# Editing a minibinder against the lipoprotein Blc

The target is the outer membrane lipoprotein Blc from Luteibacter yeojuensis.

Target sequence: MLAPLRALGKPGTAGRRGPVPRVAGLDIDRYMGHWYVIALIPTRPERGASNAVECYAKAPDGTIETRFRYRPAQSAKVKIIKARGFVRPESGAAVWGMRFIWPFRAQYVIAWLDPDYQSVIVARDKRDHVWIMARTPTLAPQAFDLMASRVAGMGYELARLERVRQTWPEAPEATH

Starting binder sequence: EDEEEEEKELFALFKRIIRKLAEKNGGNTVKLPNGVTLNPDDEDDDFLEYFYYFVDLFGDFEFFQ

A model of the two together, with the target as the first chain:
């Protein structure tokens, strides 16, 4: 029924590259909870977003309930995107299919994870988008530089990487 | 020009998918768990936002899994 569509990732990644790394030995229960987005190569809805936070929880059926909240560019309103993560068993939990709208699942790869589960790089084999996330709303400059270096080592163009402003506690939504 | 044609084809495909999903639920719209309603005949800002998620991430969809 559906013809395959060309990938719409940004140009600039030369040639075909192999898969991004997959962390080994992932403890999915420790991975759950809140992750602040520190920087990303954004999808169009994510451009200019602030206070972006992912929240993951295991559902009774073995999938991952995901909640992504952010303030869109130039907006005081909070948007919440809900999705369901389908963990690929053969990946040791490192690869998920993220479903925003049935029946589509977008690739989600846990490509690097701090041994203490304090920071993570979520990536995609196409190198079209990447998310640097942490349990805290900020990273020290040296920690961030190391994360950016890891992203570059995976084949991403760092010029496309955008910082996400994280300001907490969050100001109330603007009056109308 | 060729990119504009591809986006038009993707938009039409996305609308067709949303319309089919709405029909499965016995209606004309799809209500998402976050409270957003997608109406393929009223392409508001929410509809366009989800279209761009679809477009930007489509190449990695595992449609049959």
């Amino acid at each position: 029924m559906l013809a395959p569509l060309r990938a719409l990732g940004k140009p600039g990644t030369a040639g075909r590259r192999g898969p991004v790394p997959r962390v080994a030995g992932l403890d999915i229960d420790r991975y759950m909870g809140h992750w602040y987005v520190i920087a990303l190569i954004p999808t169009r809805p994510e451009r200019g977003a602030s206070n972006a936070v992912e929240c993951y929880a295991k559902a009774p059926d073995g999938t991952i309930e995901t909640r992504f909240r952010y303030r869109p560019a130039q907006s005081a309103k909070v948007k919440i995107i809900k999705a369901r993560g389908f963990v690929r068993p053969e990946s040791g939990a490192a690869v998920w299919g993220m479903r925003f709208i049935w029946p589509f699942r977008a690739q989600y790869v846990i490509a690097w994870l701090d041994p203490d589960y304090q920071s993570v790089i979520v990536a995609r084999d196409k190198r079209d988008h990447v998310w640097i996330m942490a349990r805290t709303p900020t990273l020290a400059p040296q920690a961030f530089d190391l994360m950016a270096s890891r992203v570059a080592g995976m084949g991403y163009e760092l010029a496309r990487l955008e910082r996400v402003r994280q300001t907490w506690p969050e100001a109330p939504e603007a009056t109308h | 020009e060729d990119e504009e044609e591809e986006e038009k084809e993707l938009f039409a495909l996305f609308k067709r998918i949303i319309r089919k999903l709405a029909e499965k639920n016995g209606g004309n719209t799809v209500k998402l768990p976050n409270g957003v309603t997608l109406n393929p005949d009223d392409e508001d800002d929410d509809f366009l936002e989800y279209f761009y998620y679809f477009v930007d991430l489509f190449g990695d969809f595992e449609f049959f899994q």

All structures and binding effects described here are computational predictions, and none comes from experiment.

## Round 1

The starting design is the first incumbent, the best binder so far, and it receives G59A and F63L. Both sites lie in a binder loop, where Gly59 grazes the target's Lys126 and Phe63 rests against the target's Pro103 and Phe104.

Together, the edits are predicted to preserve binding, and the incumbent stays. Ala59 still grazes Lys126, while Leu63 keeps Phe104 but lets go of Pro103. An aromatic ring at position 63 therefore seems dispensable.

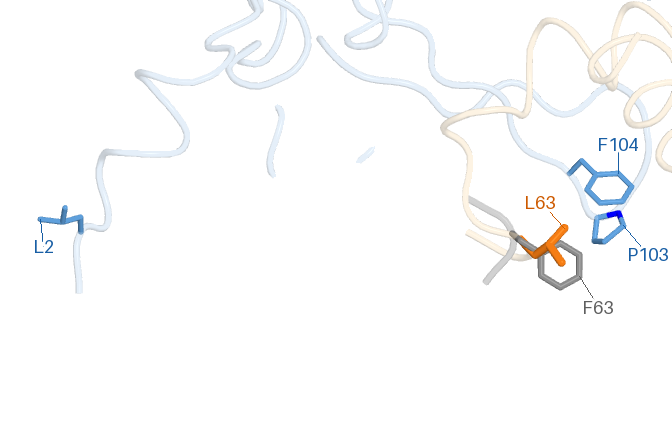
F63L beside target Pro103 and Phe104, with the old side chain in gray, the new one in orange and target residues in blue. Each close-up shows one of several predicted models, with close polar atoms joined by dashes; the description keeps to bonds found in a majority of the models.

## Round 2

The edits are Y53L and D60G. Tyr53, in the binder's second helix, lies against target Pro45 and Ile81, and the loop residue Asp60 brushes target Lys126.

The variant's predicted affinity stays about level with the incumbent's, so neither edit is kept. Leu53 holds only Pro45, and Gly60 makes no lasting contact. A leucine apparently supplies enough nonpolar surface to stand in for the tyrosine.

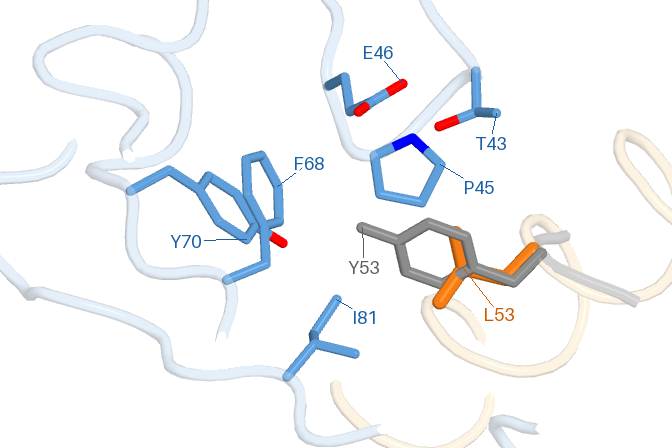
Y53L among target residues including Pro45, Tyr70 and Ile81.

## Round 3

This round combines E6P, Y52V and Q65K. Glu6, in the first helix, does not engage the target. Tyr52, in the second, leans on target Arg44 and Pro45, and the backbone of the terminal Gln65 hydrogen-bonds to target Arg105.

In terms of predicted binding, this is a large step backward, and the edits are dropped. No reliable complex emerges, so there are no new contacts to inspect. Proline can disrupt a helix, and valine lacks the reach of tyrosine, but the blame cannot be assigned to one edit.

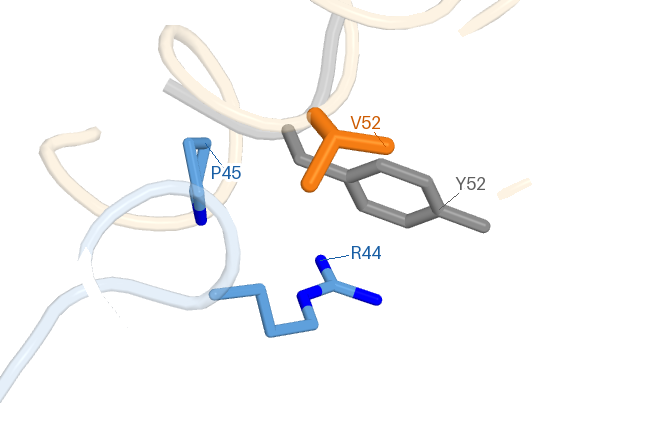
Y52V next to target Arg44 and Pro45.

## Round 4

The edits are E7H, L13F and E62N. In the first helix, Glu7 forms a salt bridge with target Arg44, while Leu13 has no regular partner on the target. The loop residue Glu62 pairs with target Arg88.

The combination is binding-neutral in the prediction and is not retained. His7 only skims Arg44, Phe13 skims target Phe104, and Asn62 disengages. The binder's Glu3 now pairs with Arg44, which may compensate, and its Tyr50 and Tyr53 pick up target Phe100 and Thr43, respectively.

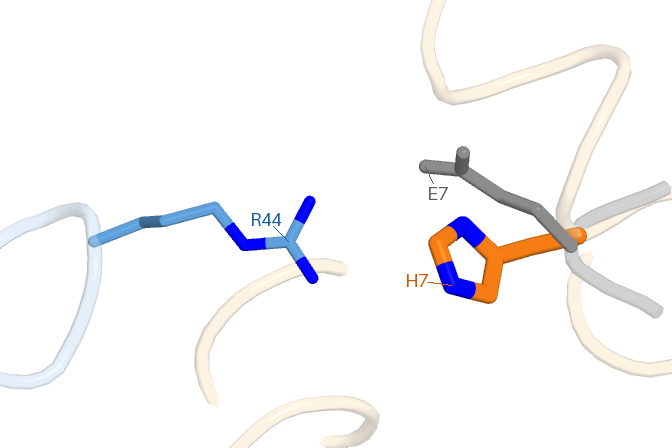
E7H near target Arg44.

## Round 5

Y53V, D60N and F63L are made together. In the incumbent, Tyr53 meets target Pro45 and Ile81, Asp60 brushes target Lys126, and Phe63 covers target Pro103 and Phe104.

These edits loosen predicted binding sharply and are discarded. Val53 touches target Phe100 instead, Asn60 stays near Lys126, Leu63 keeps Phe104, and the binder's Tyr50 leaves Ile81. Since F63L and the removal of Asp60 are tolerated in earlier rounds, suspicion falls on valine, which is short, beta-branched and less suited to a helix than leucine.

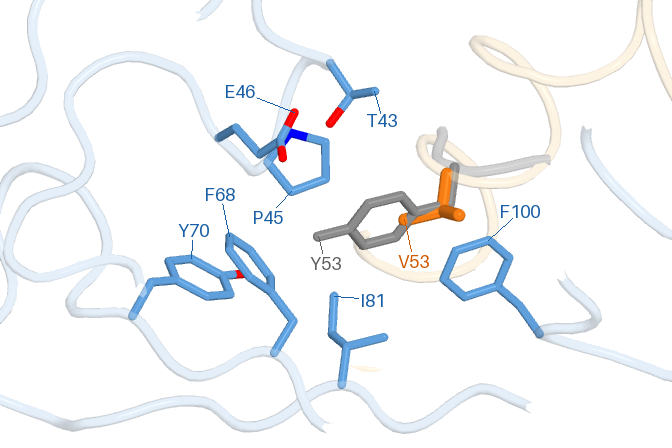
Y53V with target residues including Pro45, Ile81 and Phe100.

## Round 6

The edits are I17L, Y53L and F63D. Ile17, in the first helix, sits against target Phe104. Tyr53 touches target Pro45 and Ile81, and Phe63 touches target Pro103 and Phe104.

Computed affinity remains near that of the incumbent, which stands. Leu17 retains Phe104, Leu53 retains Pro45, and Asp63 trades nonpolar contact for a salt bridge with target Lys126. The binder's Tyr50 again leaves Ile81, so that loss alone is unlikely to explain round 5.

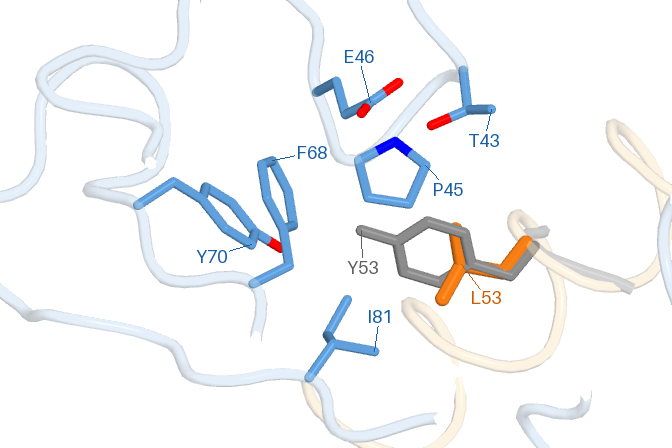
Y53L near target Thr43, Pro45 and Ile81.

## Round 7

L38F and F54W each enlarge a nonpolar side chain. Leu38, in the binder's second strand, just reaches target Ile101, and Phe54, in the second helix, presses against target Phe104.

For predicted binding, the pair is a major setback and is rejected. The binder finds no dependable placement on the target. The larger rings may crowd the interface or the binder's own core, although the two edits cannot be separated.

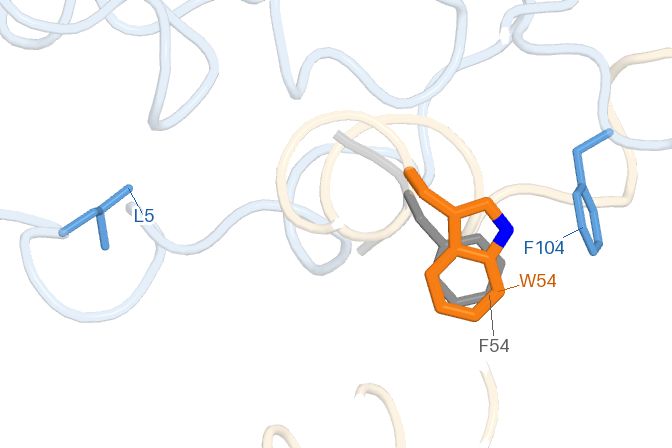
F54W with target Leu5 and Phe104.

## Round 8

The edits are Y50L, F61H and Q65R. Tyr50, in the second helix, contacts target Ile81 and Ile101. The loop residue Phe61 has no stable contact, and Gln65 makes its backbone hydrogen bond to target Arg105.

The set is a predicted loss for binding and is not kept. Leu50 only grazes target Phe100 and Ile101, and neither His61 nor Arg65 engages. On Ile101, the binder's Leu21 replaces its Phe14. Leucine may be too small for position 50, or a positive residue at 65 may be unwelcome near Arg105.

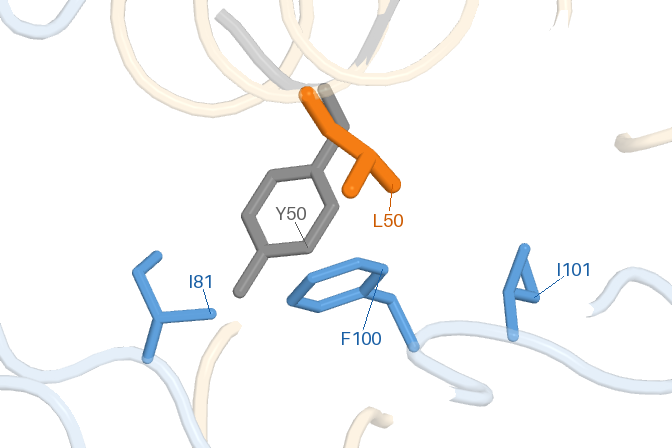
Y50L facing target Ile81, Phe100 and Ile101.

## Round 9

E49Q and Y52V both alter the second helix. Glu49 lies against target Pro45 and Lys79, forms a salt bridge with that lysine, and hydrogen-bonds to target Tyr70. Tyr52 leans on target Arg44 and Pro45.

Built into the incumbent, the edits greatly weaken predicted binding and are dropped. The modelled complex is too uncertain to read. Glutamine can hydrogen-bond but has no charge to offer Lys79. Y52V, shared with round 3, is also a strong suspect, though it is never tested alone.

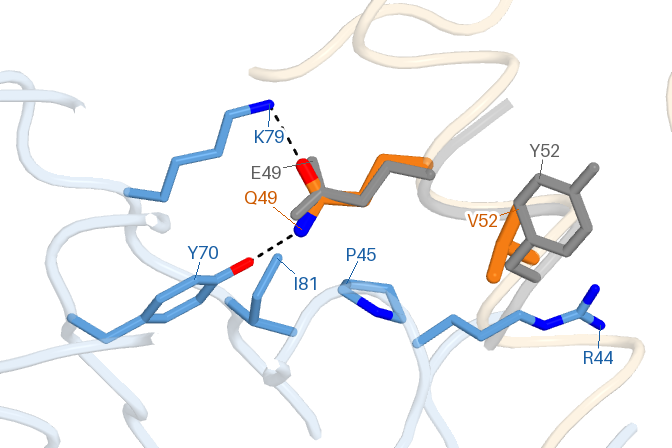
E49Q and Y52V with target Arg44, Pro45, Tyr70 and Lys79.

## Round 10

The edits are L13Q, G59N and D60S. Leu13 makes no sustained contact from the first helix, while Gly59 and Asp60 lightly touch target Lys126.

Predicted affinity is roughly unchanged, and the incumbent remains. The binder shifts on the target, with Asn59 grazing target Lys126 and Asp128 while Gln13 and Ser60 stay unengaged. These positions appear to contribute little to the interface.

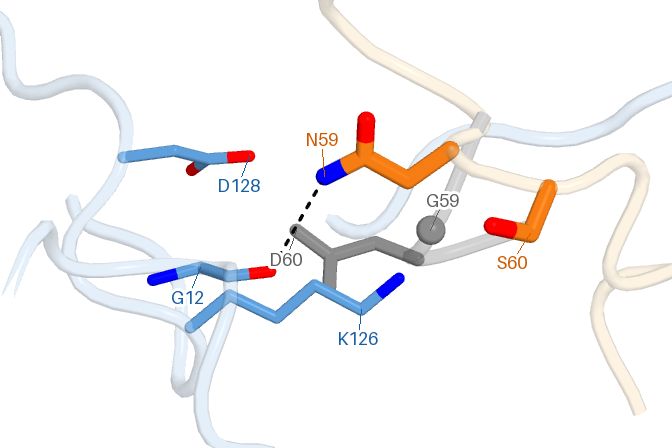
D60S and G59N near target Lys126 and Asp128, with the old binder laid onto the new pose.

## Round 11

F61S and E62H change neighbors in the binder's last loop. Phe61 has no fixed partner on the target, and Glu62 pairs with target Arg88.

In terms of computed binding, this is neither a gain nor a loss, and the edits are left behind. Neither new residue holds on to the target. As in round 4, the Arg88 salt bridge looks expendable, perhaps because water competes well for exposed charges.

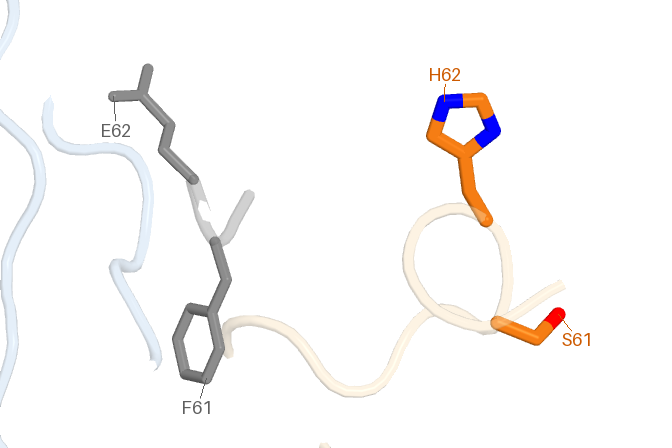
F61S and E62H, with the old binder laid onto the new pose and no target residue close enough to draw.

## Round 12

The edits are P33L, E62S and Q65L, all in loops. Pro33 rests on target Lys82, Glu62 pairs with target Arg88, and Gln65 bonds through its backbone to target Arg105.

The trio is a predicted gain for binding and becomes the incumbent. Leu33 reaches both Lys82 and target Ala83. Ser62 and Leu65 make no lasting contacts, and the binder's Glu7 loses its salt bridge with target Arg44. Broader nonpolar contact along the target strand is a plausible cause, though P33L is not isolated.

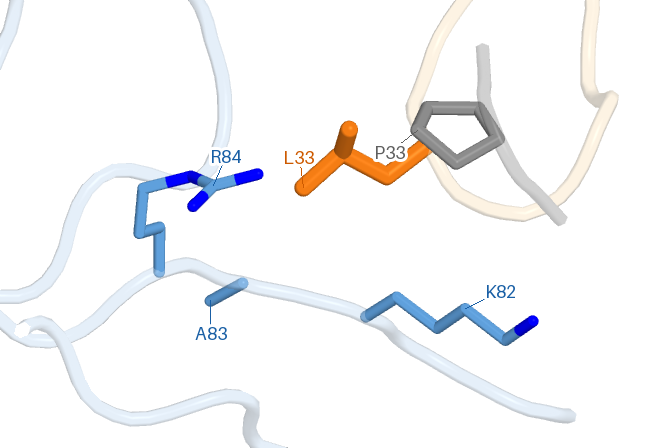
P33L beside target Lys82, Ala83 and Arg84.

## Round 13

K24I and Y53L are applied to the new incumbent. Here Lys24, in the first helix, lies against target Trp102. Tyr53 touches target Thr43, Pro45 and Ile81 and hydrogen-bonds to target Tyr70.

The edits tighten predicted binding, and both are carried forward. Ile24 only brushes Trp102, Leu53 contacts Thr43 and target Phe100, and the binder's Tyr50 moves from Ile81 to Phe100. Closer packing around Phe100 may help. However, Y53L appears in the neutral variants of rounds 2 and 6, so the gain may depend on K24I or on the edits from round 12.

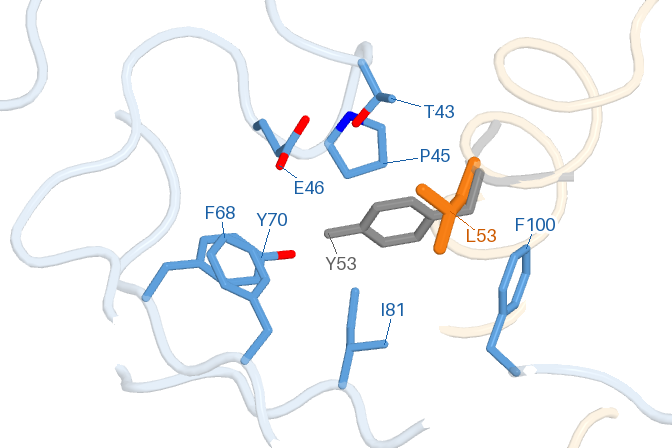
Y53L among target residues including Thr43, Tyr70, Ile81 and Phe100.

## Round 14

The edits are I17L, N25K and K31T. Ile17 sits against target Phe104. Neither Asn25, in the first helix, nor Lys31, in the first strand, has a persistent target contact.

The variant's predicted affinity rises above the incumbent's, and it takes over. Leu17 keeps Phe104, Lys25 grazes target Trp102, and Thr31 stays unengaged. The binder's Ile24 now settles against Trp102, suggesting a better-seated first helix. I17L is also part of the neutral round 6 variant, so it cannot simply be given the credit.

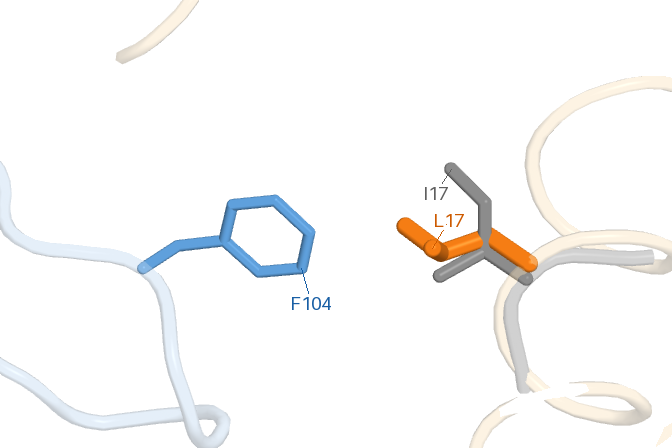
I17L against target Phe104.

## Round 15

L17M, F58L and F64L all concern residues touching target Phe104. Phe58, in the second helix, also contacts target Phe100, Arg105 and Ala106, while Phe64 lies in the last loop.

Predicted binding is about the same, so the incumbent holds. Met17 keeps Phe104, Leu58 loses only Arg105, and Leu64 disengages as the binder's Phe63 moves onto Phe104. The binder's Phe54 loses Phe100, and its Asp56 loses packing against target Arg44 and a backbone hydrogen bond to target His129. The patch around Phe104 seems to accept several nonpolar shapes.

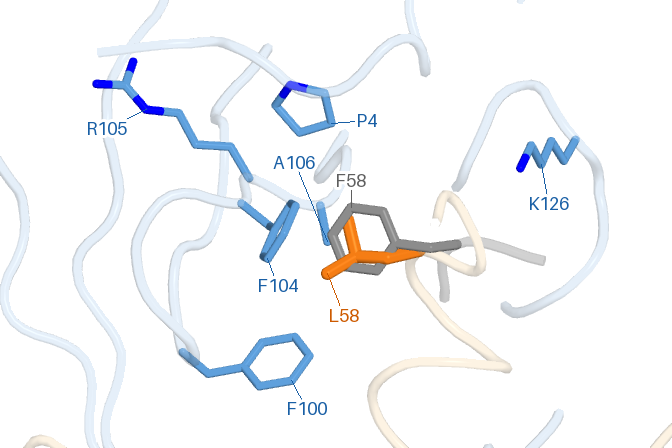
F58L with target residues including Phe100, Phe104, Arg105 and Ala106.

## The final design

The best design is the round 14 variant, carrying I17L, K24I, N25K, K31T, P33L, Y53L, E62S and Q65L. It is predicted to bind far better than the start, with a confidently modelled interface.

Final binder sequence: EDEEEEEKELFALFKRLIRKLAEIKGGNTVTLLNGVTLNPDDEDDDFLEYFYLFVDLFGDFSFFL

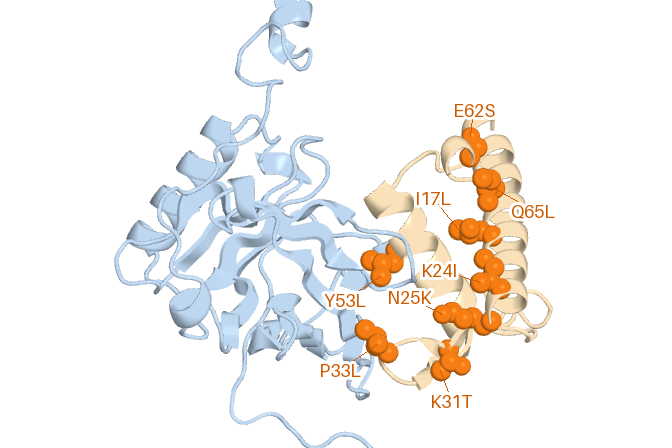
The final complex, with the target in pale blue, the binder in pale orange and side chains that differ from the start as orange spheres.

## What this target wants from a binder

The predictions favor nonpolar cover for the target loop from Phe100 to Phe104. The binder's first helix supplies Phe14, Leu17, Leu21 and Ile24, and its second supplies Tyr50, Leu53, Phe54, Leu57 and Phe58. Nearby, the binder's Leu33 covers target Lys82 and Ala83, while its Asn34 hydrogen-bonds to the backbone of target Ile80.

Around this patch, the best model places acidic residues against positive ones: binder Asp46 and Glu49 meet target Lys79, and binder Asp56 meets target Arg44, alongside the binder's Tyr52. The salt bridges from binder positions 7 and 62 appear optional, and positions 59 to 63 tolerate varied side chains.

The predictions argue against valine at binder position 52 or 53 and against enlarging positions 38 and 54 together. Removing the charge at 49, shrinking Tyr50, putting proline in the first helix and making position 65 positive also call for caution, although each is seen only in combination with other edits.